# Fitting an antibody to the charged face of a RelE/ParE toxin

How does an antibody cover a surface where greasy side chains lie among charged ones? Burying the former is favorable, but burying a charge costs its bound water unless a partner compensates. The target, a bacterial RelE/ParE family toxin from a type II toxin-antitoxin system, poses this problem across its strands, loops and helices.

Target sequence: MSYQIIFDKTIRHQIRCLPAHIKTIAKQQIALLSDNPRPQKSKELTGHPNYYRMWLGANHRLVWHIFDDEKAIEIEYVGPK

Starting antibody Fv: VH: QVQLQESGPGLVKPSETLSLTCTVSGFSISSHFWHWVRQAPGKGLEWLGVIFLFGRTYYNTPFTSRLTISVDTSKNQFSLKLSSVTAADTAVYYCARARRRALDHWGQGTLVTVSS VL: EIVLTQSPDFQSVTPKEKVTITCRASQSVQTSLHWYQQKPDQSPKLLIKHASTLESGIPSRFSGSGSGTDFTLTINSLEAEDAATYYCQQGDDLPLTFGQGTKLEIK

This is the structural model for those sequences.
């Protein structure tokens, strides 16, 4: 069962402002979250239940919030670490 | 049950700093994002700002130079400071929890009057 | 900043009638549009989230519809306790913004 990926205009702006190679990685990783909300490369944020992050290259991160009861993922941050 | 309660002085002198604390019970403050909203007497709702992960904040444009929102996870509290207040800052102040940008829990509100 | 315009500003209605309140956004907010009820001297209460999802504990006479820029809150059979001010709020972009409010009174 696939999760719905949710992001607002703020996140769309963050993605537009990424370096081209990071933008490509970000779009690919975000799309993959729909079928795998907790990939092996991800880590739950300490002290923030159901918030996860992964690195996008050396200097960037993707942060998302999982709502299992709604089958939804909200993208919270895409940008420099 | 998630409960939010605002606390702080109800009267603040002009040019001073308005300071409020929201105490969260029944839920960890770390699991969601926390907002401040105010309502001047007889007026509509005005969104003030939010605190995000890693201490990041976003403040509504009129307040960017005067507003500070902070969190104290050890006390399960978050706070508002609004500097250089005037009579225009007289309002009921609400703290609120957001889930997917809907404000699903609100404090009772506290009236702050700015008067000499 | 996304401006939300509600209509009407004020409405006096008879119990058991159907009430419709509209909210128009200055740009698309997708389905990130939420409705609140505020009774006198009380904090706002979430009624409808994500345009059409009824919040838990809210009576089924309340419903919401719309997407993009045009949204509607409907109260199918108004009850006396529904006298309140109603606000829409968008969550698609920061700053979050509210409509100016619609005051409902009971005749």

All structures and binding effects here are inferred by computation, and none is measured. Numbering runs sequentially along each chain. Antibody residues carry a VH or VL label, and unlabelled residues belong to the toxin. Each variant is compared with the baseline, the best design so far, and its substitutions are carried forward only if it beats that baseline.

## 1. VH position 54

With F to R at VH position 54, in CDR-H2, predicted affinity falls sharply. The phenylalanine rests against toxin L45 and R61, whereas the variant cannot be placed with confidence. Arginine plausibly gives up hydrophobic contact while bringing positive charge toward R61.

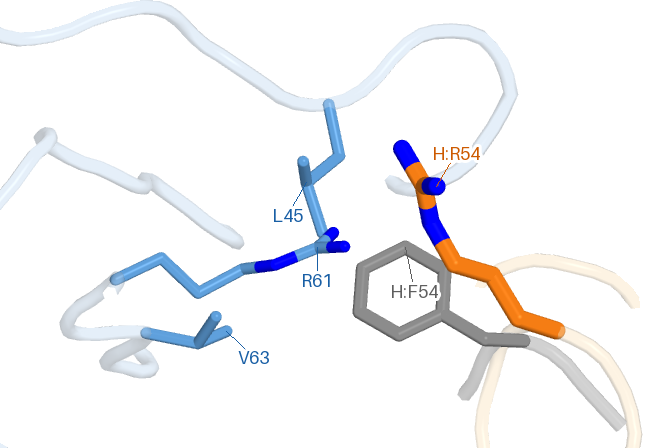
F to R at VH position 54, laid onto the baseline pose near L45, R61 and V63, with the old side chain gray, the new one orange and toxin residues blue. Each close-up shows one of several predicted models, with close polar atoms joined by dashes; a bond that most other predictions lack is treated as absent in the text.

## 2. VH position 56, VL positions 91 and 92

This variant combines R to E at VH position 56, G to Y at VL position 91 and D to G at VL position 92, and comes out far behind in the prediction. In the baseline, VH R56 lies against Y77, VL G91 grazes D8, and VL D92 holds K9 through a salt bridge and a hydrogen bond between backbones. No reliable pose emerges, so crowding or loosening of CDR-L3 is only a guess.

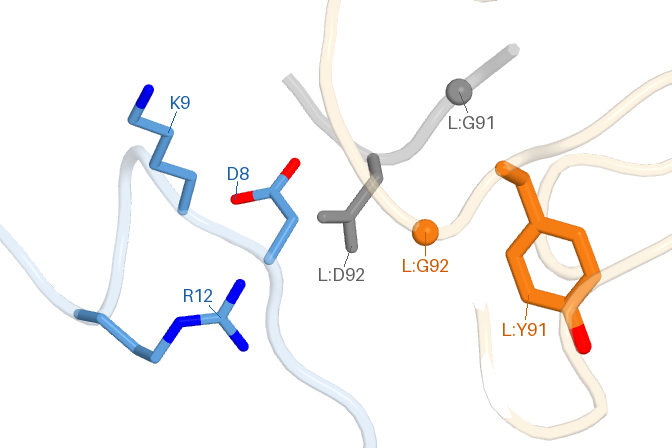
G to Y at VL position 91 and D to G at VL position 92, near D8, K9 and R12.

## 3. VL position 27

Q to W at VL position 27 leaves predicted affinity about level, and the baseline stands. Both side chains merely brush K9 from CDR-L1, so the larger ring apparently finds little to cover.

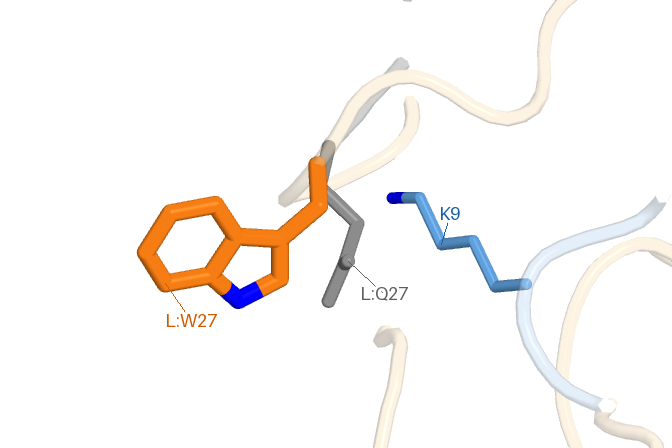
Q to W at VL position 27, beside K9.

## 4. VH positions 33, 56 and 99

In VH, F to K at position 33, R to K at position 56 and R to K at position 99 are together superior by the score, giving a new baseline. VH F33, in CDR-H1, lies against Y51 and E76, while its replacement forms salt bridges with E74 and E76. VH K56 lets go of Y77, and VH K99 retains the contacts with F67, D69 and E70. Elsewhere, VL K49 gains a salt bridge to E70 and VL D92 loses its bridge to K9. Pairing the strand glutamates is an attractive explanation, though it is not isolated.

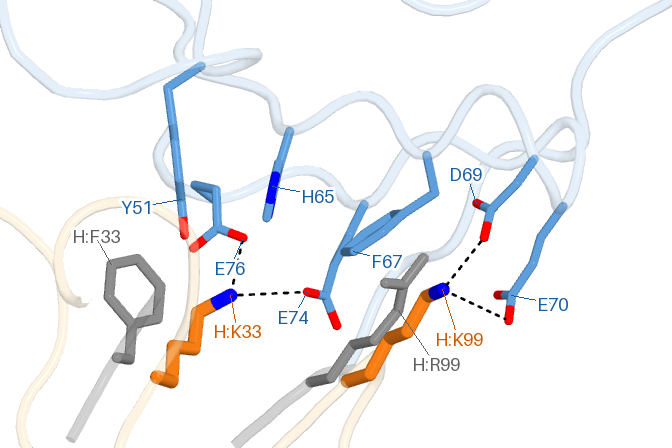
F to K at VH position 33 and R to K at VH position 99, with Y51, F67, D69, E70, E74 and E76.

## 5. VH positions 53 and 101, VL position 49

L to V at VH position 53, R to Y at VH position 101 and K to N at VL position 49 come out behind in the prediction. The shorter VH V53 keeps Y51 but no longer reaches L45 or H48. VH Y101 touches D8 without pairing its charge, and the framework substitution in VL removes the salt bridge to E70. Any of these losses could matter.

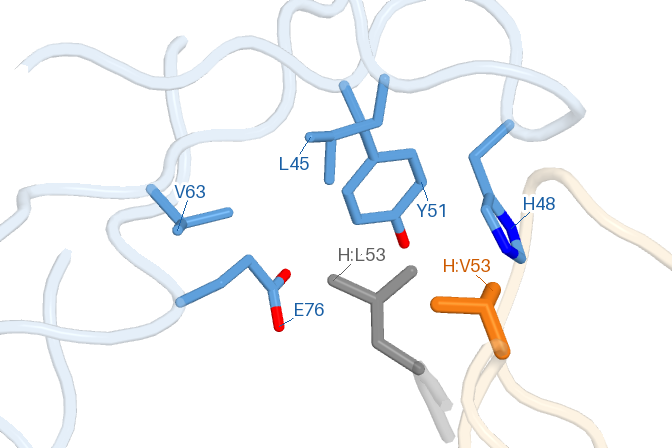
L to V at VH position 53, near L45, H48 and Y51.

## 6. VH position 101

R to I at VH position 101, made alone, is inferior by the score. This CDR-H3 arginine lies along D8 and forms a salt bridge with it, while isoleucine only skims E74. The site seems to need reach and positive charge.

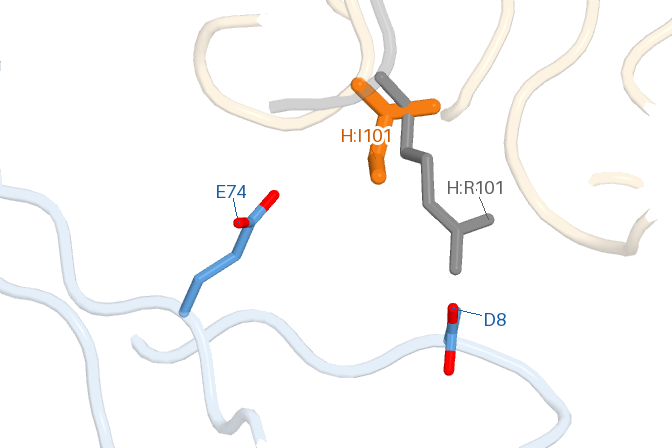
R to I at VH position 101, with D8 and E74.

## 7. VL position 93

After D to W at VL position 93, predicted affinity falls. Tryptophan covers K9 and T10 but gives up the aspartate's salt bridge to K9, and VL Q27 loses its hydrogen bond there. VL D92 takes over the charge pairing, apparently without making up the difference.

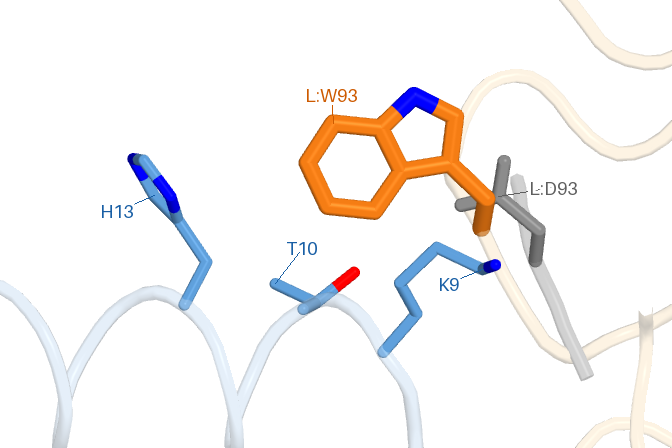
D to W at VL position 93, near K9, T10 and H13.

## 8. VH position 32

H to M at VH position 32 comes out ahead in the prediction and joins the baseline. Histidine hardly reaches F67, whereas methionine settles against the ring. Since the other contacts hold steady, a flexible, nonpolar side chain meeting an aromatic surface is the likely source of the gain.

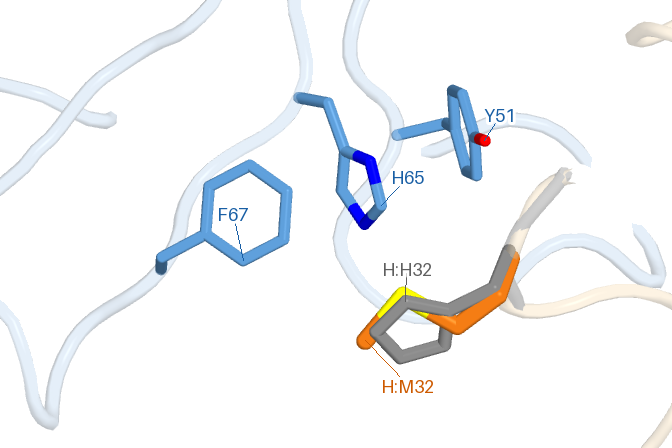
H to M at VH position 32, with Y51, H65 and F67.

## 9. VL positions 27, 92 and 93

In VL, Q to L at position 27, D to P at position 92 and D to Y at position 93 give a variant that is far inferior by the score. K9 loses its hydrogen bond from VL Q27, its backbone pairing with VL D92 and its salt bridge with VL D93. The bridge from VL D92 to R12 also goes. Tyrosine still leans on K9, but this basic helix probably needs polar partners.

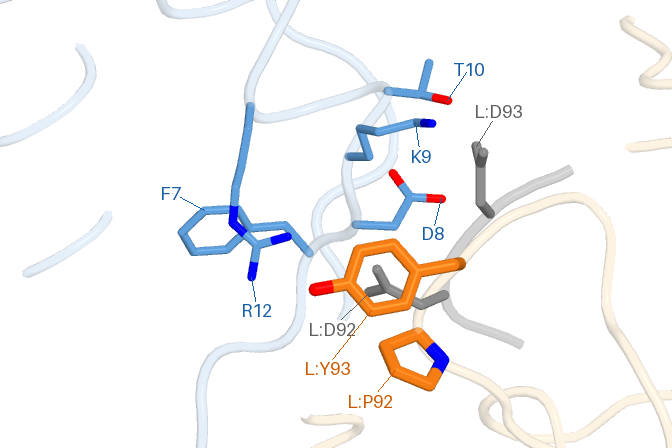
D to P at VL position 92 and D to Y at VL position 93, near D8, K9, T10 and R12.

## 10. VH position 100, VL positions 30 and 32

With R to T at VH position 100, Q to R at VL position 30 and S to A at VL position 32, predicted affinity rises, and all are kept. VH T100 stays against I6 and F67, replaces the salt bridge to E70 with a hydrogen bond, and bonds to E74 through its backbone. VH K33 gains Y51 and H65, and VH K56 reaches T10.

VL R30 loses the glutamine's bond to the F7 backbone, and VL position 32 has no lasting contact either way. A smaller residue may let CDR-H3 seat better, but the credit belongs to the set.

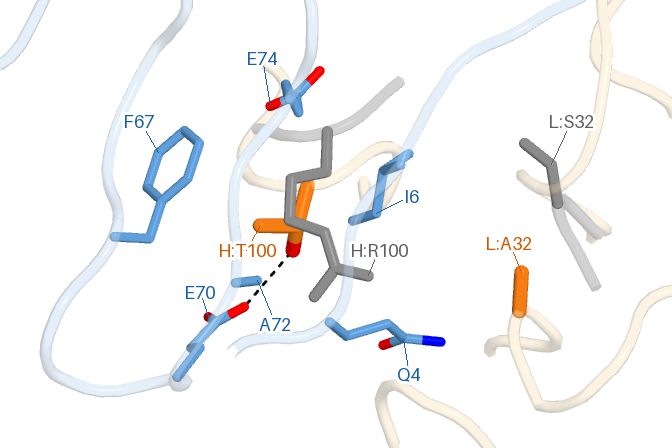
R to T at VH position 100 and S to A at VL position 32, with I6, F67, E70 and E74.

## 11. VH positions 30, 56 and 101

The VH substitutions S to H at position 30, K to E at position 56 and R to G at position 101 come out behind in the prediction. VH H30 keeps the backbone bond to H48 and adds packing there. However, VH E56 abandons T10, glycine cannot replace the arginine's salt bridges to D8 and E74, and the pose shifts. The losses seem to outweigh the added contact.

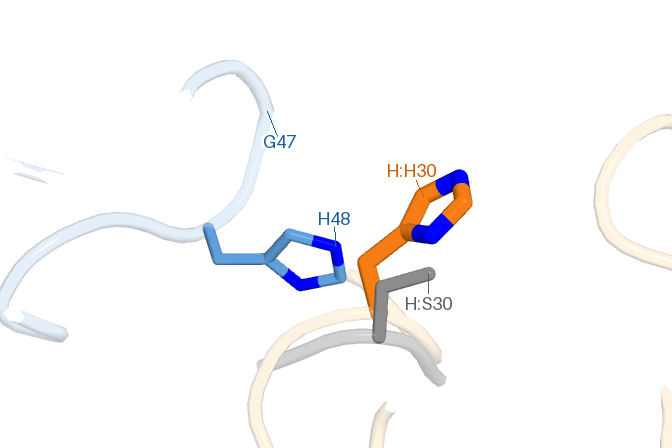
S to H at VH position 30, beside G47 and H48.

## 12. VH positions 53 and 100

L to I at VH position 53 with T to V at VH position 100 is superior by the score and becomes the baseline. Isoleucine meets H48 and Y51, as leucine does. Valine, shaped like threonine but without its hydroxyl, fits against F67, E70 and A72 and keeps the backbone bond to E74. E70 regains its salt bridge with VH K99 while losing VL K49 and VL H50 as partners. Better nonpolar fit is plausible at either substituted position.

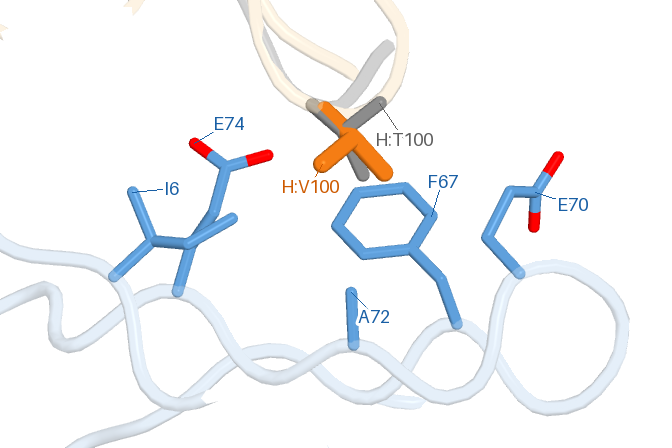
T to V at VH position 100, among I6, F67, E70, A72 and E74.

## 13. VH positions 30, 99 and 101

When VH takes S to G at position 30, K to H at position 99 and R to M at position 101, predicted affinity falls. VH G30 drops the bond to H48, and VH H99 offers E70 a hydrogen bond in place of a salt bridge. VH M101 bonds to E74 through its backbone but cannot pair the charge of D8 or E74. Removing positive charge from CDR-H3 is a likely cost.

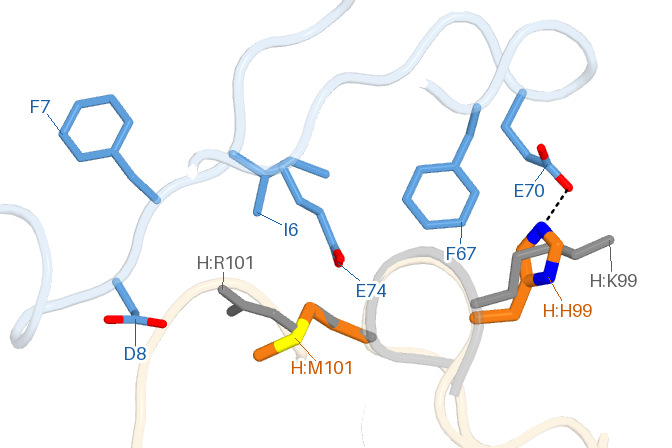
K to H at VH position 99 and R to M at VH position 101, with D8, F67, E70 and E74.

## 14. VH position 58

Y to K at VH position 58 comes out far behind in the prediction. The CDR-H2 tyrosine lies across K9 and T10, while lysine scarcely meets T10, and neighboring VH K56 loses its hold there too. A broad ring presumably suits this spot better than another positive charge beside K9.

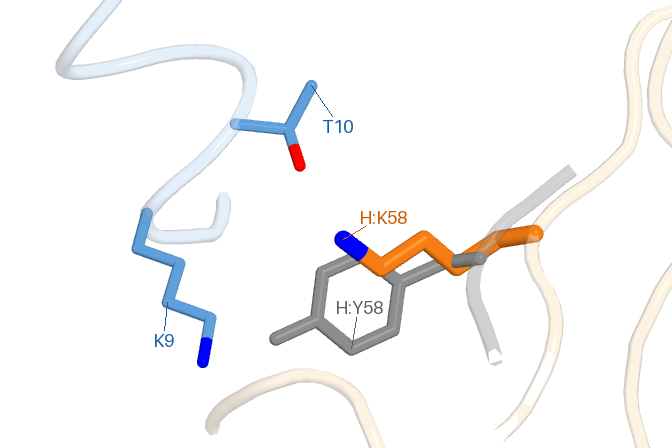
Y to K at VH position 58, next to K9 and T10.

## 15. VH positions 30, 53 and 101

Combining S to G at position 30, I to L at position 53 and R to M at position 101, all in VH, proves far inferior by the score. The glycine and leucine keep their predecessors' partners, but methionine again forfeits the salt bridges to D8 and E74. The contacts do not explain why the drop exceeds that of variant 13.

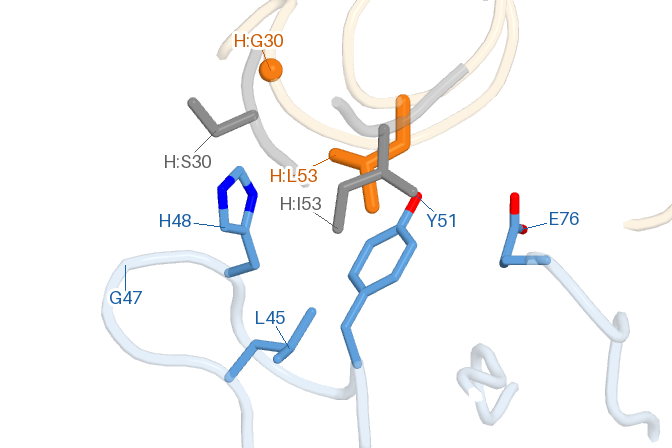
I to L at VH position 53 and S to G at VH position 30, near L45, H48 and Y51.

## 16. VH position 53

For I to V at VH position 53, predicted affinity falls. Valine still touches H48 and Y51, while VH K56 loses packing against T10 and gains a bond to the E76 backbone. The contacts offer no clear cause, though the smaller side chain may fill the space less well.

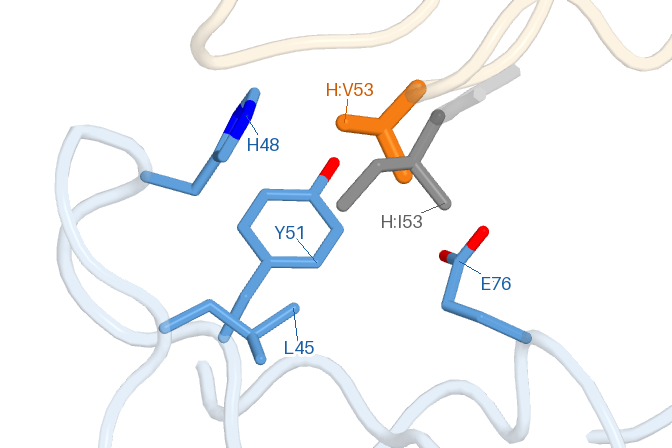
I to V at VH position 53, with L45, H48, Y51 and E76.

## 17. VH position 100

V to I at VH position 100 comes out far behind in the prediction. Isoleucine reaches I6 but loses A72 and the backbone bond to E74. VH K33 also leaves Y51, and VH K56 leaves T10. The extra carbon may prop the loop out of position, consistent with the bulkier arginine also lacking that backbone bond.

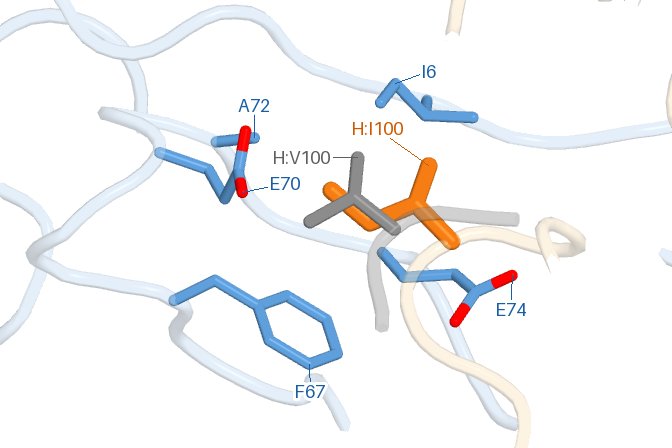
V to I at VH position 100, among I6, F67, E70, A72 and E74.

## 18. VH positions 30, 53 and 98

In VH, S to G at position 30, I to L at position 53 and A to E at position 98 are together inferior by the score. Glycine and leucine preserve the local contacts. VH A98 has no persistent partner, but glutamate there sits close to E74. The pose shifts and VH K33 loses Y51 and H65, which suggests charge repulsion without isolating it.

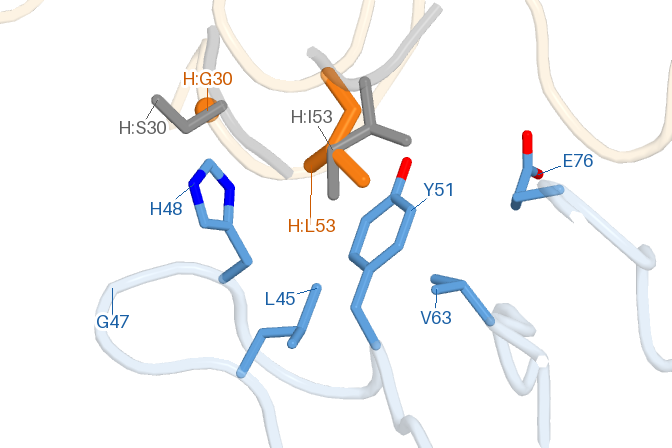
I to L at VH position 53 and S to G at VH position 30, near G47, H48, Y51 and V63.

## What this toxin wants from a binder

The best design is variant 12, which is far superior to the start by the score and has a confidently predicted interface. Its new residues are M32, K33, I53, K56, K99 and V100 in VH, and R30 and A32 in VL.

Final design: VH: QVQLQESGPGLVKPSETLSLTCTVSGFSISSMKWHWVRQAPGKGLEWLGVIFIFGKTYYNTPFTSRLTISVDTSKNQFSLKLSSVTAADTAVYYCARAKVRALDHWGQGTLVTVSS VL: EIVLTQSPDFQSVTPKEKVTITCRASQSVRTALHWYQQKPDQSPKLLIKHASTLESGIPSRFSGSGSGTDFTLTINSLEAEDAATYYCQQGDDLPLTFGQGTKLEIK

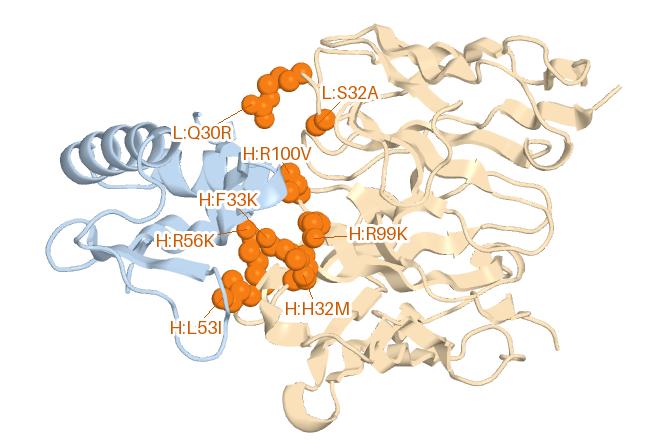
The whole final complex, with the toxin pale blue, the antibody pale orange and side chains that differ from the start as orange spheres.

The predictions favor long, positive side chains facing the toxin's acids: VH K33 at E74 and E76, VH K99 at E70, and VH R101 at D8 and E74. Of these, only the arginine is tested alone.

Between the charges, they favor closely sized nonpolar residues: VH M32 on F67, VH I53 against H48 and Y51, and a compact VH V100 whose backbone can reach E74. Aromatic rings are preferred at VH F54, against L45 and R61, and at VH Y58, over K9 and T10. Near K9 and R12 the charge preference reverses, favoring aspartate at VL position 93 and, less certainly, VL position 92.

The modelled results argue against swapping those aromatic rings for positive charges, neutralizing VH R101 or the CDR-L3 aspartates, and probably placing an acid beside E74. Size matters as well, since one carbon fewer at VH position 53 or one more at VH position 100 is enough to lower predicted affinity.